The starting design is an antibody Fv modelled against a bacterial citrate lyase acyl carrier protein.

Target sequence: MELKKPAAAGTMESSDVMVTMCPNPGGGIQIELDSDVKAIFGRAIERTARDVLEEFGVKDALVRMVDKGALDFTIRARVQCAICRSAEVRYDWAKEDPCDRI

Starting design: VH: QVQLVQSGAEVKKPGASVKVSCKGSGYTFTDYQMHWVRQAPGQRLEWIGEITPYNGGTKYNQKFKGRVTLTVDISASTAYMELSSLRSEDTAVYYCARLDYVRRLDIWGQGTLVTVSS VL: DVVMTQSPLSLPVTPGEPASISCRSSQSVRLMPGFDLLNWYLQKPGQSPQLLIYGGSWRESGVPDRFSGSGSGTDFTLKISRVEAEDVGVYYCMQAMKTPFTFGQGTKVEIK

Co-folded model of the target and the binder:
Amino acid sequence: MELKKPAAAGTMESSDVMVTMCPNPGGGIQIELDSDVKAIFGRAIERTARDVLEEFGVKDALVRMVDKGALDFTIRARVQCAICRSAEVRYDWAKEDPCDRI
Amino acid sequence: QVQLVQSGAEVKKPGASVKVSCKGSGYTFTDYQMHWVRQAPGQRLEWIGEITPYNGGTKYNQKFKGRVTLTVDISASTAYMELSSLRSEDTAVYYCARLDYVRRLDIWGQGTLVTVSS
Amino acid sequence: DVVMTQSPLSLPVTPGEPASISCRSSQSVRLMPGFDLLNWYLQKPGQSPQLLIYGGSWRESGVPDRFSGSGSGTDFTLKISRVEAEDVGVYYCMQAMKTPFTFGQGTKVEIK
Repeated sequence: MELKKPAAAGTMESSDVMVTMCPNPGGGIQIELDSDVKAIFGRAIERTARDVLEEFGVKDALVRMVDKGALDFTIRARVQCAICRSAEVRYDWAKEDPCDRI
Repeated sequence: QVQLVQSGAEVKKPGASVKVSCKGSGYTFTDYQMHWVRQAPGQRLEWIGEITPYNGGTKYNQKFKGRVTLTVDISASTAYMELSSLRSEDTAVYYCARLDYVRRLDIWGQGTLVTVSS
Repeated sequence: DVVMTQSPLSLPVTPGEPASISCRSSQSVRLMPGFDLLNWYLQKPGQSPQLLIYGGSWRESGVPDRFSGSGSGTDFTLKISRVEAEDVGVYYCMQAMKTPFTFGQGTKVEIK
């Protein structure tokens, strides 16, 4: 899956993560993480993001993540949304918690 | 088609207030922030503030401290900017503009001329 | 506040010739490599601003490919490869990195 344009998902609010994503043809996956908990959970956060990119078949991406204490399922959802927006593909958001306001 | 349509021109005296409306159509109103920008004659564009419709959250340019109030009516897909204690320096065209997730003001209203004169 | 400085402030051009506008910010507006929170707008006479370039170098849908943005961090350039009569107006850069969002002084492009 190739990314086509810049995209973002999420917010800078507590318990959320802002994920911004850009095409990076031939450059592989590069993740810049800014997190309040980077020293303890930085590897896990990056691994979650890489896992989602691999699940969608994205081989090249520039990714910036600003984490404000997001749980794993929130990180996954934001990365999925950013991928779909950037690649201009549709995703079935009905799998997300229906009580989630975003 | 995505549109922002603003209320008509206003003439005010110093010390009065003005309330400008901005109706969005052709998109989901609560998915985007609404921003307000003004332009005095011959001057650069100046950011006034922002409002997030789904929670009512606001941020204001401190230059306008206490004189600007941004509100929304979600059911009418309409944003409002109220500027109080008007001065002659507030004479400008006032724009609403939509901000999306990549921080671009992609759709602008047609502008509302507010003239403050004695 | 982030100060945005444009040059030149006036740019008379001959149709068919290139044009180049510089924008500098007092602080970095880079979010990530290849994506700076720097947008370019054109305000044609009597009109609202219209978006040309976002993210430093990404062209808005429907904008002709004669418009291009480049630069990163604090130094940015808008280029028009061949100016057409419909390109006249005032060009503004805007930073969206920090509130208040701030605009350059504007560059008036006109046919000489």

Numbering is sequential along each chain, and binder residues are labelled heavy or light. In CDR-H3, heavy Tyr101 lies against target strand residues Ala7 and Ala8 and helix residue Arg85, while heavy Val102 meets Ala7. In CDR-L1, light Leu31, Met32 and Phe35 cover a surface formed by target Pro6, Thr20, Cys22, Leu62, Val63 and Arg64. Light Tyr54 and Trp58 sit against the target loop containing Pro6.

All structures and outcomes here come from prediction rather than measurement, and real binding may differ. Each round tests one replacement in the parent sequence, meaning the best design up to that point.

## Round 1: light p.Trp58Ala

Light Trp58, in CDR-L2, rests on target loop residues Lys5, Pro6 and Pro23. The prediction for p.Trp58Ala is a large loss of affinity. The variant cannot be placed reliably on the target, probably because a methyl group cannot cover the surface that the indole spans.

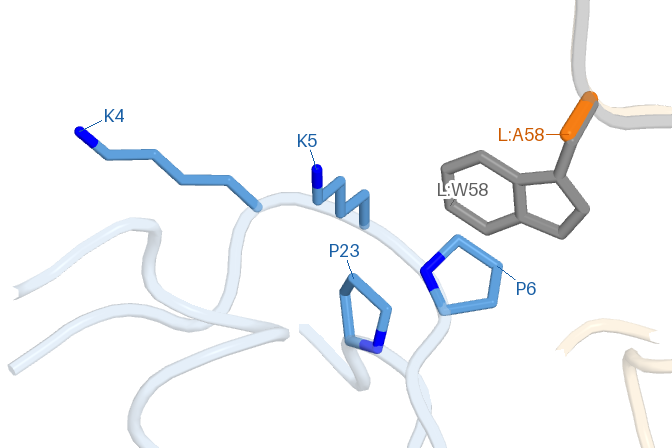
Light p.Trp58Ala is overlaid on the parent pose near target Lys5, Pro6 and Pro23, with the old side chain gray, the new one orange and target residues blue. Throughout, dashed lines are the polar contacts of just the one model drawn; the text goes by what most predictions agree on, which may be fewer bonds.

## Round 2: heavy p.Tyr101Phe

Heavy Tyr101 contacts target Ala7, Ala8 and Arg85. Were the binder to take on p.Tyr101Phe, the expected result would be much weaker binding. No dependable binding arrangement emerges. Only the hydroxyl is removed, which suggests that an aromatic ring here may need a polar tip.

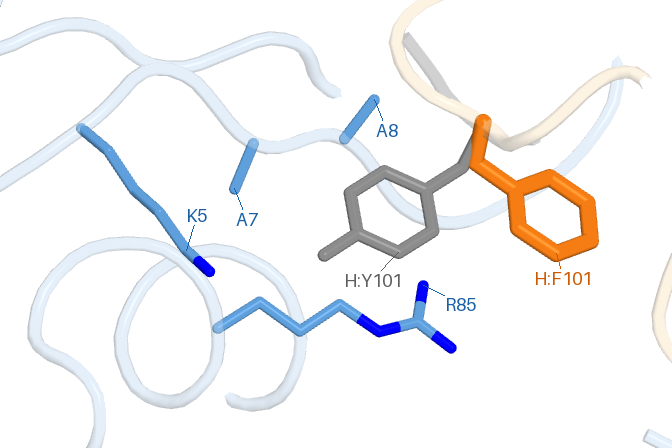
Heavy p.Tyr101Phe is overlaid on the parent pose beside target Ala7, Ala8 and Arg85.

## Round 3: heavy p.Tyr101Val

Heavy p.Tyr101Val removes the whole ring from against target Ala7, Ala8 and Arg85. This variant roughly matches the parent sequence in predicted binding and is not retained. Valine keeps the Ala8 contact and reaches target Ile102, which may compensate for the lost packing. Neither ring nor hydroxyl therefore appears indispensable.

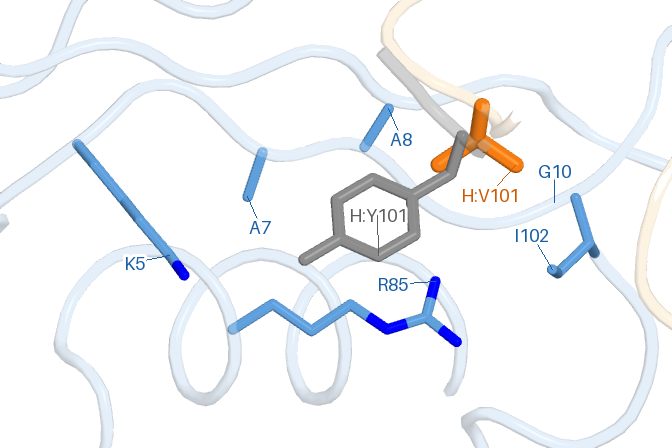
Heavy p.Tyr101Val is shown with target Ala7, Ala8, Arg85 and Ile102.

## Round 4: light p.Leu31Tyr

Light Leu31 lies against target strand residues Thr20 and Arg64 and makes a backbone hydrogen bond to Arg64. Applied here, p.Leu31Tyr is predicted to benefit binding, and it enters the parent sequence. Tyrosine keeps the same partners and the hydrogen bond, so the contacts alone do not explain the gain. Its flat ring may fit better along the arginine side chain.

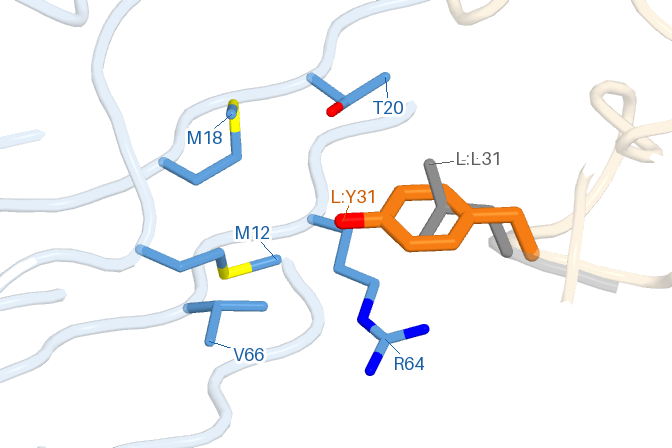
Light p.Leu31Tyr is shown with target Met18, Thr20, Arg64 and Val66.

## Round 5: light p.Arg30Lys

Light Arg30, in CDR-L1, forms a salt bridge with target Glu32. The prediction for p.Arg30Lys is no real difference in affinity, so arginine stays. Lysine preserves the charge but finds no stable partner, suggesting that the bridge contributes little.

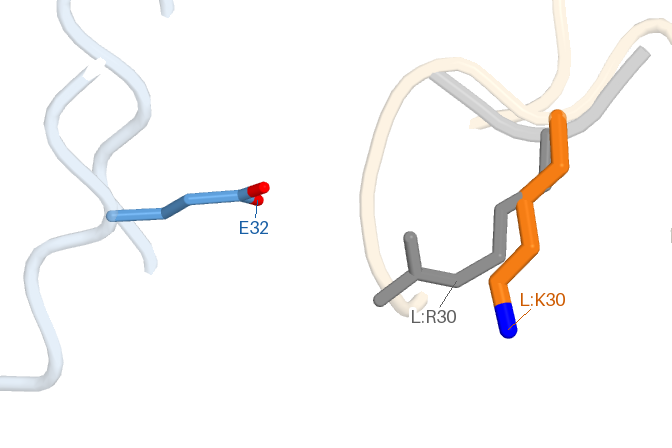
Light p.Arg30Lys is shown with target Glu32.

## Round 6: heavy p.Val102Trp

Heavy Val102 sits against target Ala7. With p.Val102Trp, the expected result would be a large loss of binding. The modelled complex becomes unreliable, plausibly because the indole is too bulky for a position so close to the target strand.

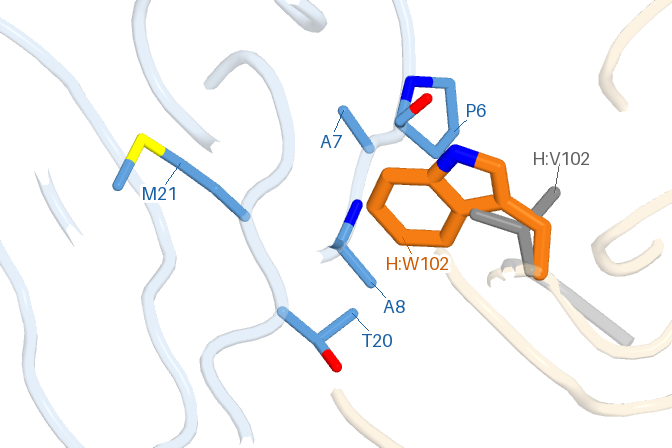
Heavy p.Val102Trp is overlaid on the parent pose near target Pro6, Ala7, Ala8 and Thr20.

## Round 7: light p.Tyr31Ala

Light p.Tyr31Ala truncates the tyrosine that covers target Thr20 and Arg64 and makes a backbone hydrogen bond to the latter. This variant falls far below the parent sequence in predicted binding. It has no well-defined placement on the target. Since alanine can still form backbone hydrogen bonds, lost side-chain packing is the likelier cause.

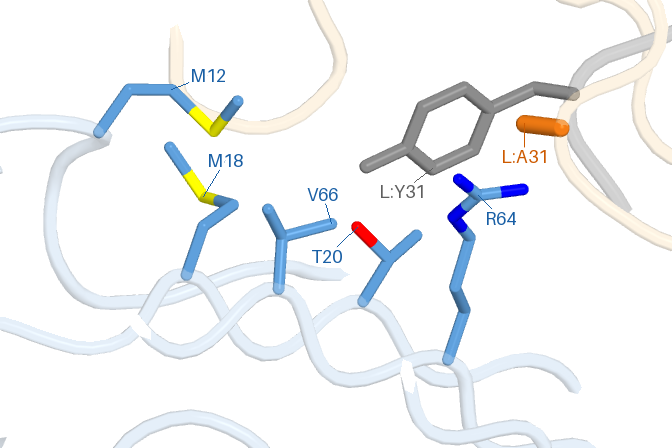
Light p.Tyr31Ala is shown with target Met18, Thr20, Arg64 and Val66.

## Round 8: light p.Phe35Asn

Light Phe35 spans target Pro6, Thr20 and Cys22. In this binder, p.Phe35Asn is predicted to be strongly detrimental to binding. The variant's position on the target is uncertain. A small polar amide probably suits this largely nonpolar patch poorly, as burying it is costly without hydrogen-bond partners.

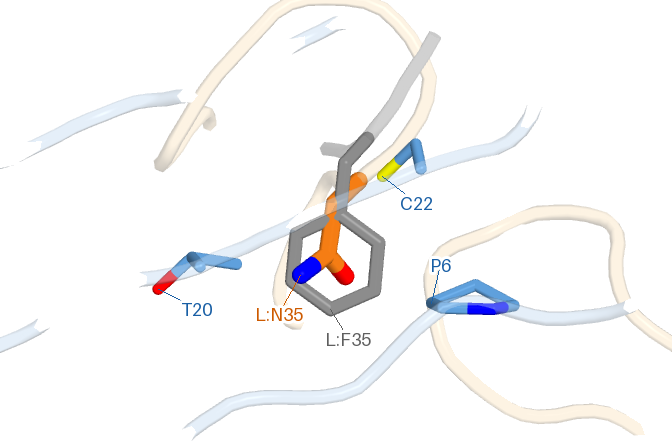
Light p.Phe35Asn is shown with target Pro6, Thr20 and Cys22.

## Round 9: light p.Arg30Ala

Light p.Arg30Ala removes the charge that pairs with target Glu32. The computed affinity is about the same, and the parent sequence stands. Alanine makes no lasting contact, while heavy Arg104 comes near the similarly charged target Lys5. Neither length nor charge seems necessary at light position 30.

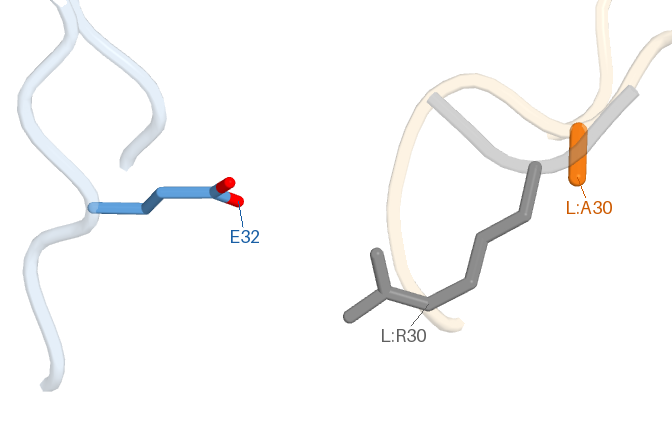
Light p.Arg30Ala is shown with target Glu32.

## Round 10: heavy p.Asn55Val

Heavy Asn55, in CDR-H2, only grazes target loop residue Glu13. Were the binder to carry p.Asn55Val, no appreciable change in binding would be expected, and asparagine is kept. Valine does not engage the target consistently, as befits a position at the edge of the interface.

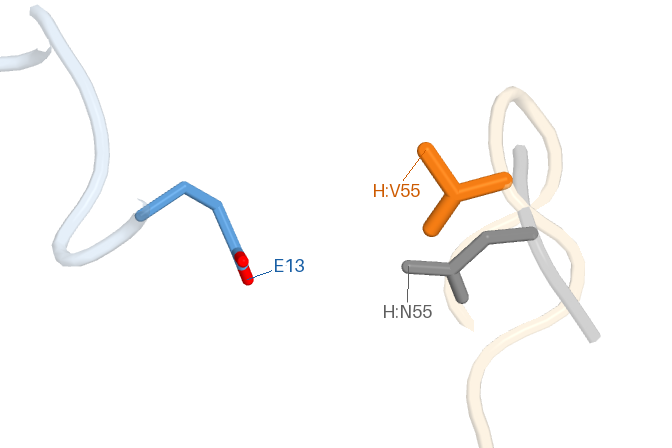
Heavy p.Asn55Val is shown with target Glu13.

## Round 11: heavy p.Tyr101Glu

Heavy p.Tyr101Glu puts an acidic side chain where tyrosine meets target Ala7, Ala8 and Arg85. This variant is predicted to outbind the parent sequence and takes its place. Glutamate lies against Ala8 and Arg85. Its negative charge may suit the nearby arginine, although no salt bridge is seen. The gain comes despite new like-charge approaches, of heavy Asp31 to target Asp100 and heavy Arg104 to target Lys5.

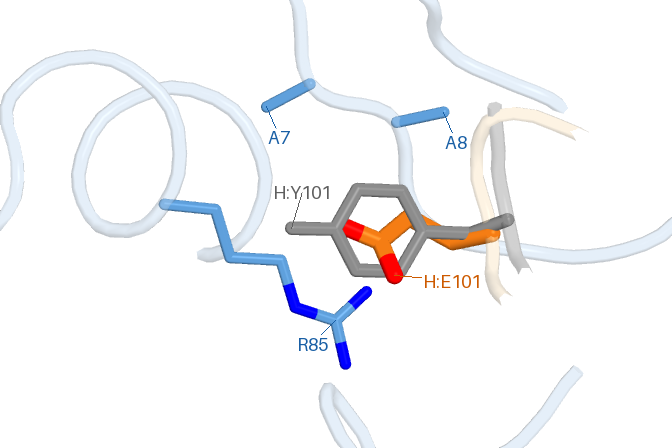
Heavy p.Tyr101Glu is shown with target Ala7, Ala8 and Arg85.

## Round 12: heavy p.Glu101Asn

Heavy Glu101 touches target Ala8 and Arg85. Applied here, p.Glu101Asn is predicted to be detrimental to binding. Asparagine contacts Ala8 and hydrogen-bonds to its backbone but no longer reaches Arg85, and heavy Asp31 is no longer close to target Asp100. The new bond and the relieved repulsion apparently do not make up for glutamate's length or charge.

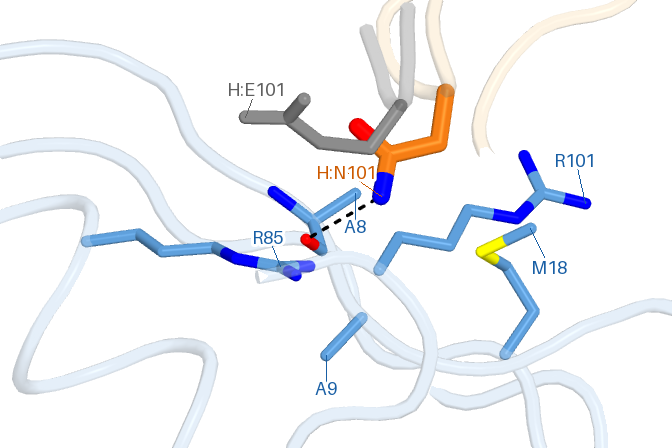
Heavy p.Glu101Asn is shown with target Ala8, Ala9, Met18 and Arg85.

## Round 13: light p.Arg30Leu

Light p.Arg30Leu exchanges the salt-bridge partner of target Glu32 for a hydrophobic residue. The prediction is no real difference in affinity, and the replacement is not carried forward. Like lysine and alanine, leucine has no persistent target contact, reinforcing the inference that this bridge is dispensable.

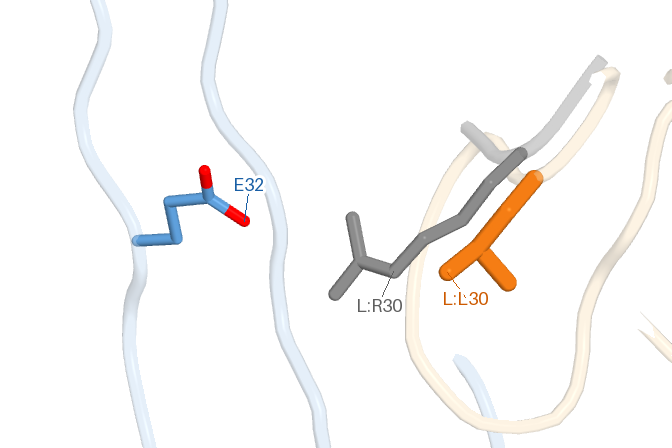
Light p.Arg30Leu is shown with target Glu32.

## Round 14: light p.Tyr54Ser

Light Tyr54 is a framework residue that leans on target Pro6. With p.Tyr54Ser, the expected result would be weaker binding. Serine loses that contact, probably because it is too short. Heavy Val102 gains contact with target Ala8, and the like-charge approaches of heavy Asp31 and Arg104 disappear, but these changes seem to matter less than covering the proline.

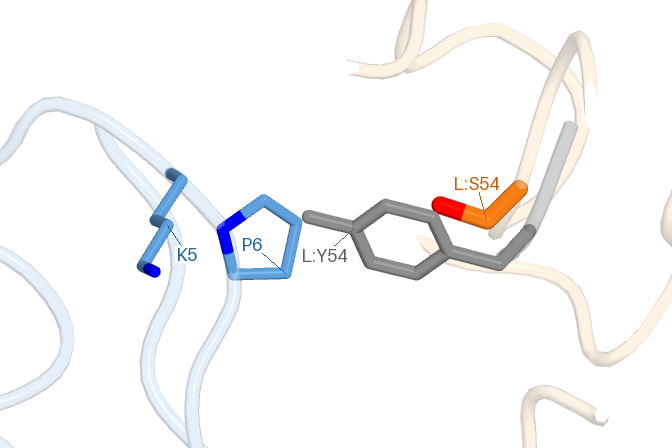
Light p.Tyr54Ser is shown with target Lys5 and Pro6.

## Round 15: heavy p.Tyr54Lys

Heavy Tyr54, in CDR-H2, brushes target Thr11 and Glu13. The binder with p.Tyr54Lys is predicted to be on a par with the parent sequence, which is retained. Lysine forms no stable contact, even with Glu13. Elsewhere, light Pro33 meets target Leu62, and heavy Asp31 and Arg104 lose their like-charge neighbours, apparently with little net effect.

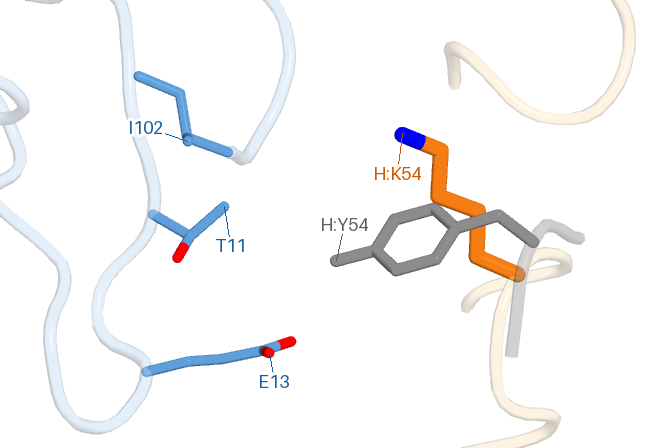
Heavy p.Tyr54Lys is shown with target Thr11, Glu13 and Ile102.

## Round 16: light p.Phe35Leu

Light Phe35 presents its ring to target Pro6, Thr20 and Cys22. In this binder, p.Phe35Leu is predicted to benefit binding, and it joins the parent sequence. Leucine touches only Pro6, which heavy Val102 now also reaches. Taken with the asparagine result, this suggests that the site favors a hydrophobic side chain, and that a smaller one may let both chains settle around the proline.

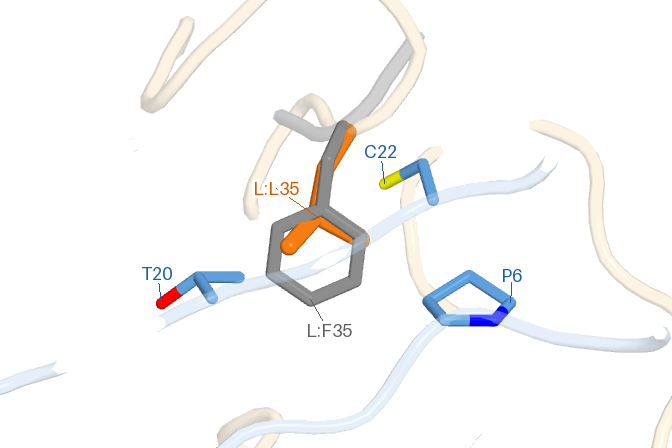
Light p.Phe35Leu is shown with target Pro6, Thr20 and Cys22.

## Round 17: heavy p.Glu101Ile

In the current parent sequence, heavy Glu101 rests on target Ala8 alone. The prediction for p.Glu101Ile is a loss of affinity, so glutamate stays. Isoleucine touches target Ala8, Ala9 and Met18, and this broader packing does not explain the decline. Loss of a longer-range attraction to target Arg85 is one possibility.

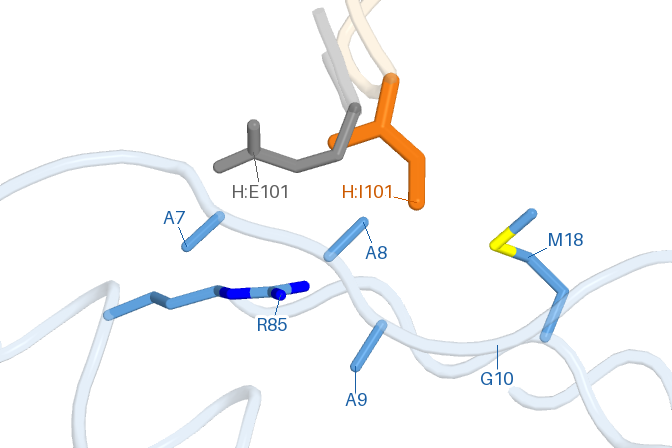
Heavy p.Glu101Ile is shown with target Ala8, Ala9, Met18 and Arg85.

## Round 18: heavy p.Thr52Asn

Heavy Thr52, in CDR-H2, has no consistent contact with the target. Were the binder to take on p.Thr52Asn, predicted binding would be essentially unchanged, and threonine is kept. Asparagine just reaches target Glu13, probably too lightly to matter.

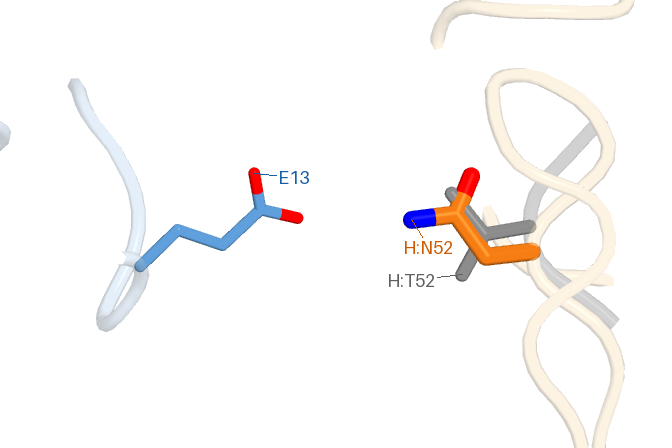
Heavy p.Thr52Asn is shown with target Glu13.

## The resulting design

The best design of the series carries light p.Leu31Tyr, light p.Phe35Leu and heavy p.Tyr101Glu. It is predicted to bind far better than the starting design, and its interface is modelled with confidence.

Final design: VH: QVQLVQSGAEVKKPGASVKVSCKGSGYTFTDYQMHWVRQAPGQRLEWIGEITPYNGGTKYNQKFKGRVTLTVDISASTAYMELSSLRSEDTAVYYCARLDEVRRLDIWGQGTLVTVSS VL: DVVMTQSPLSLPVTPGEPASISCRSSQSVRYMPGLDLLNWYLQKPGQSPQLLIYGGSWRESGVPDRFSGSGSGTDFTLKISRVEAEDVGVYYCMQAMKTPFTFGQGTKVEIK

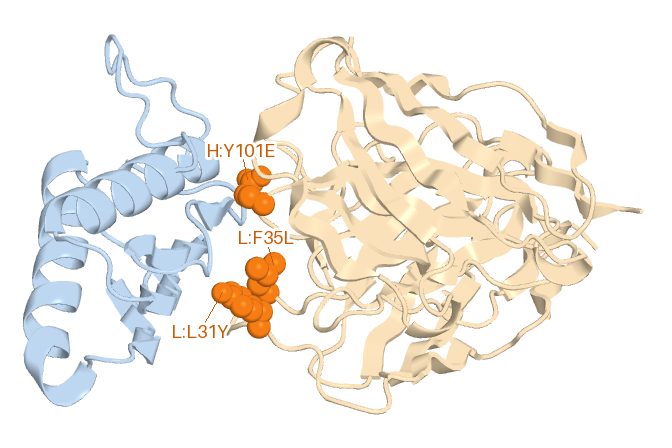
The whole final complex is shown with the target pale blue, the binder pale orange and the side chains that differ from the start as orange spheres.

## What the predictions favor

The predictions favor close, largely nonpolar packing around target Pro6, supplied by the aromatic light Trp58 and Tyr54 and the aliphatic light Leu35 and heavy Val102. Over target Thr20 and Arg64, they favor a substantial side chain at light position 31, with tyrosine ahead of leucine. Light Met32 covers the adjoining strand surface, although its role is untested. At heavy position 101, beside target Ala8 and near Arg85, glutamate is the preferred residue among those tried.

Light position 30 and heavy positions 52, 54 and 55 tolerate the replacements tested but gain nothing from them. The changes to avoid, according to the predictions, are small residues at light positions 31, 54 and 58, a polar amide at light position 35, a bulky ring at heavy position 102, and phenylalanine, asparagine or isoleucine at heavy position 101.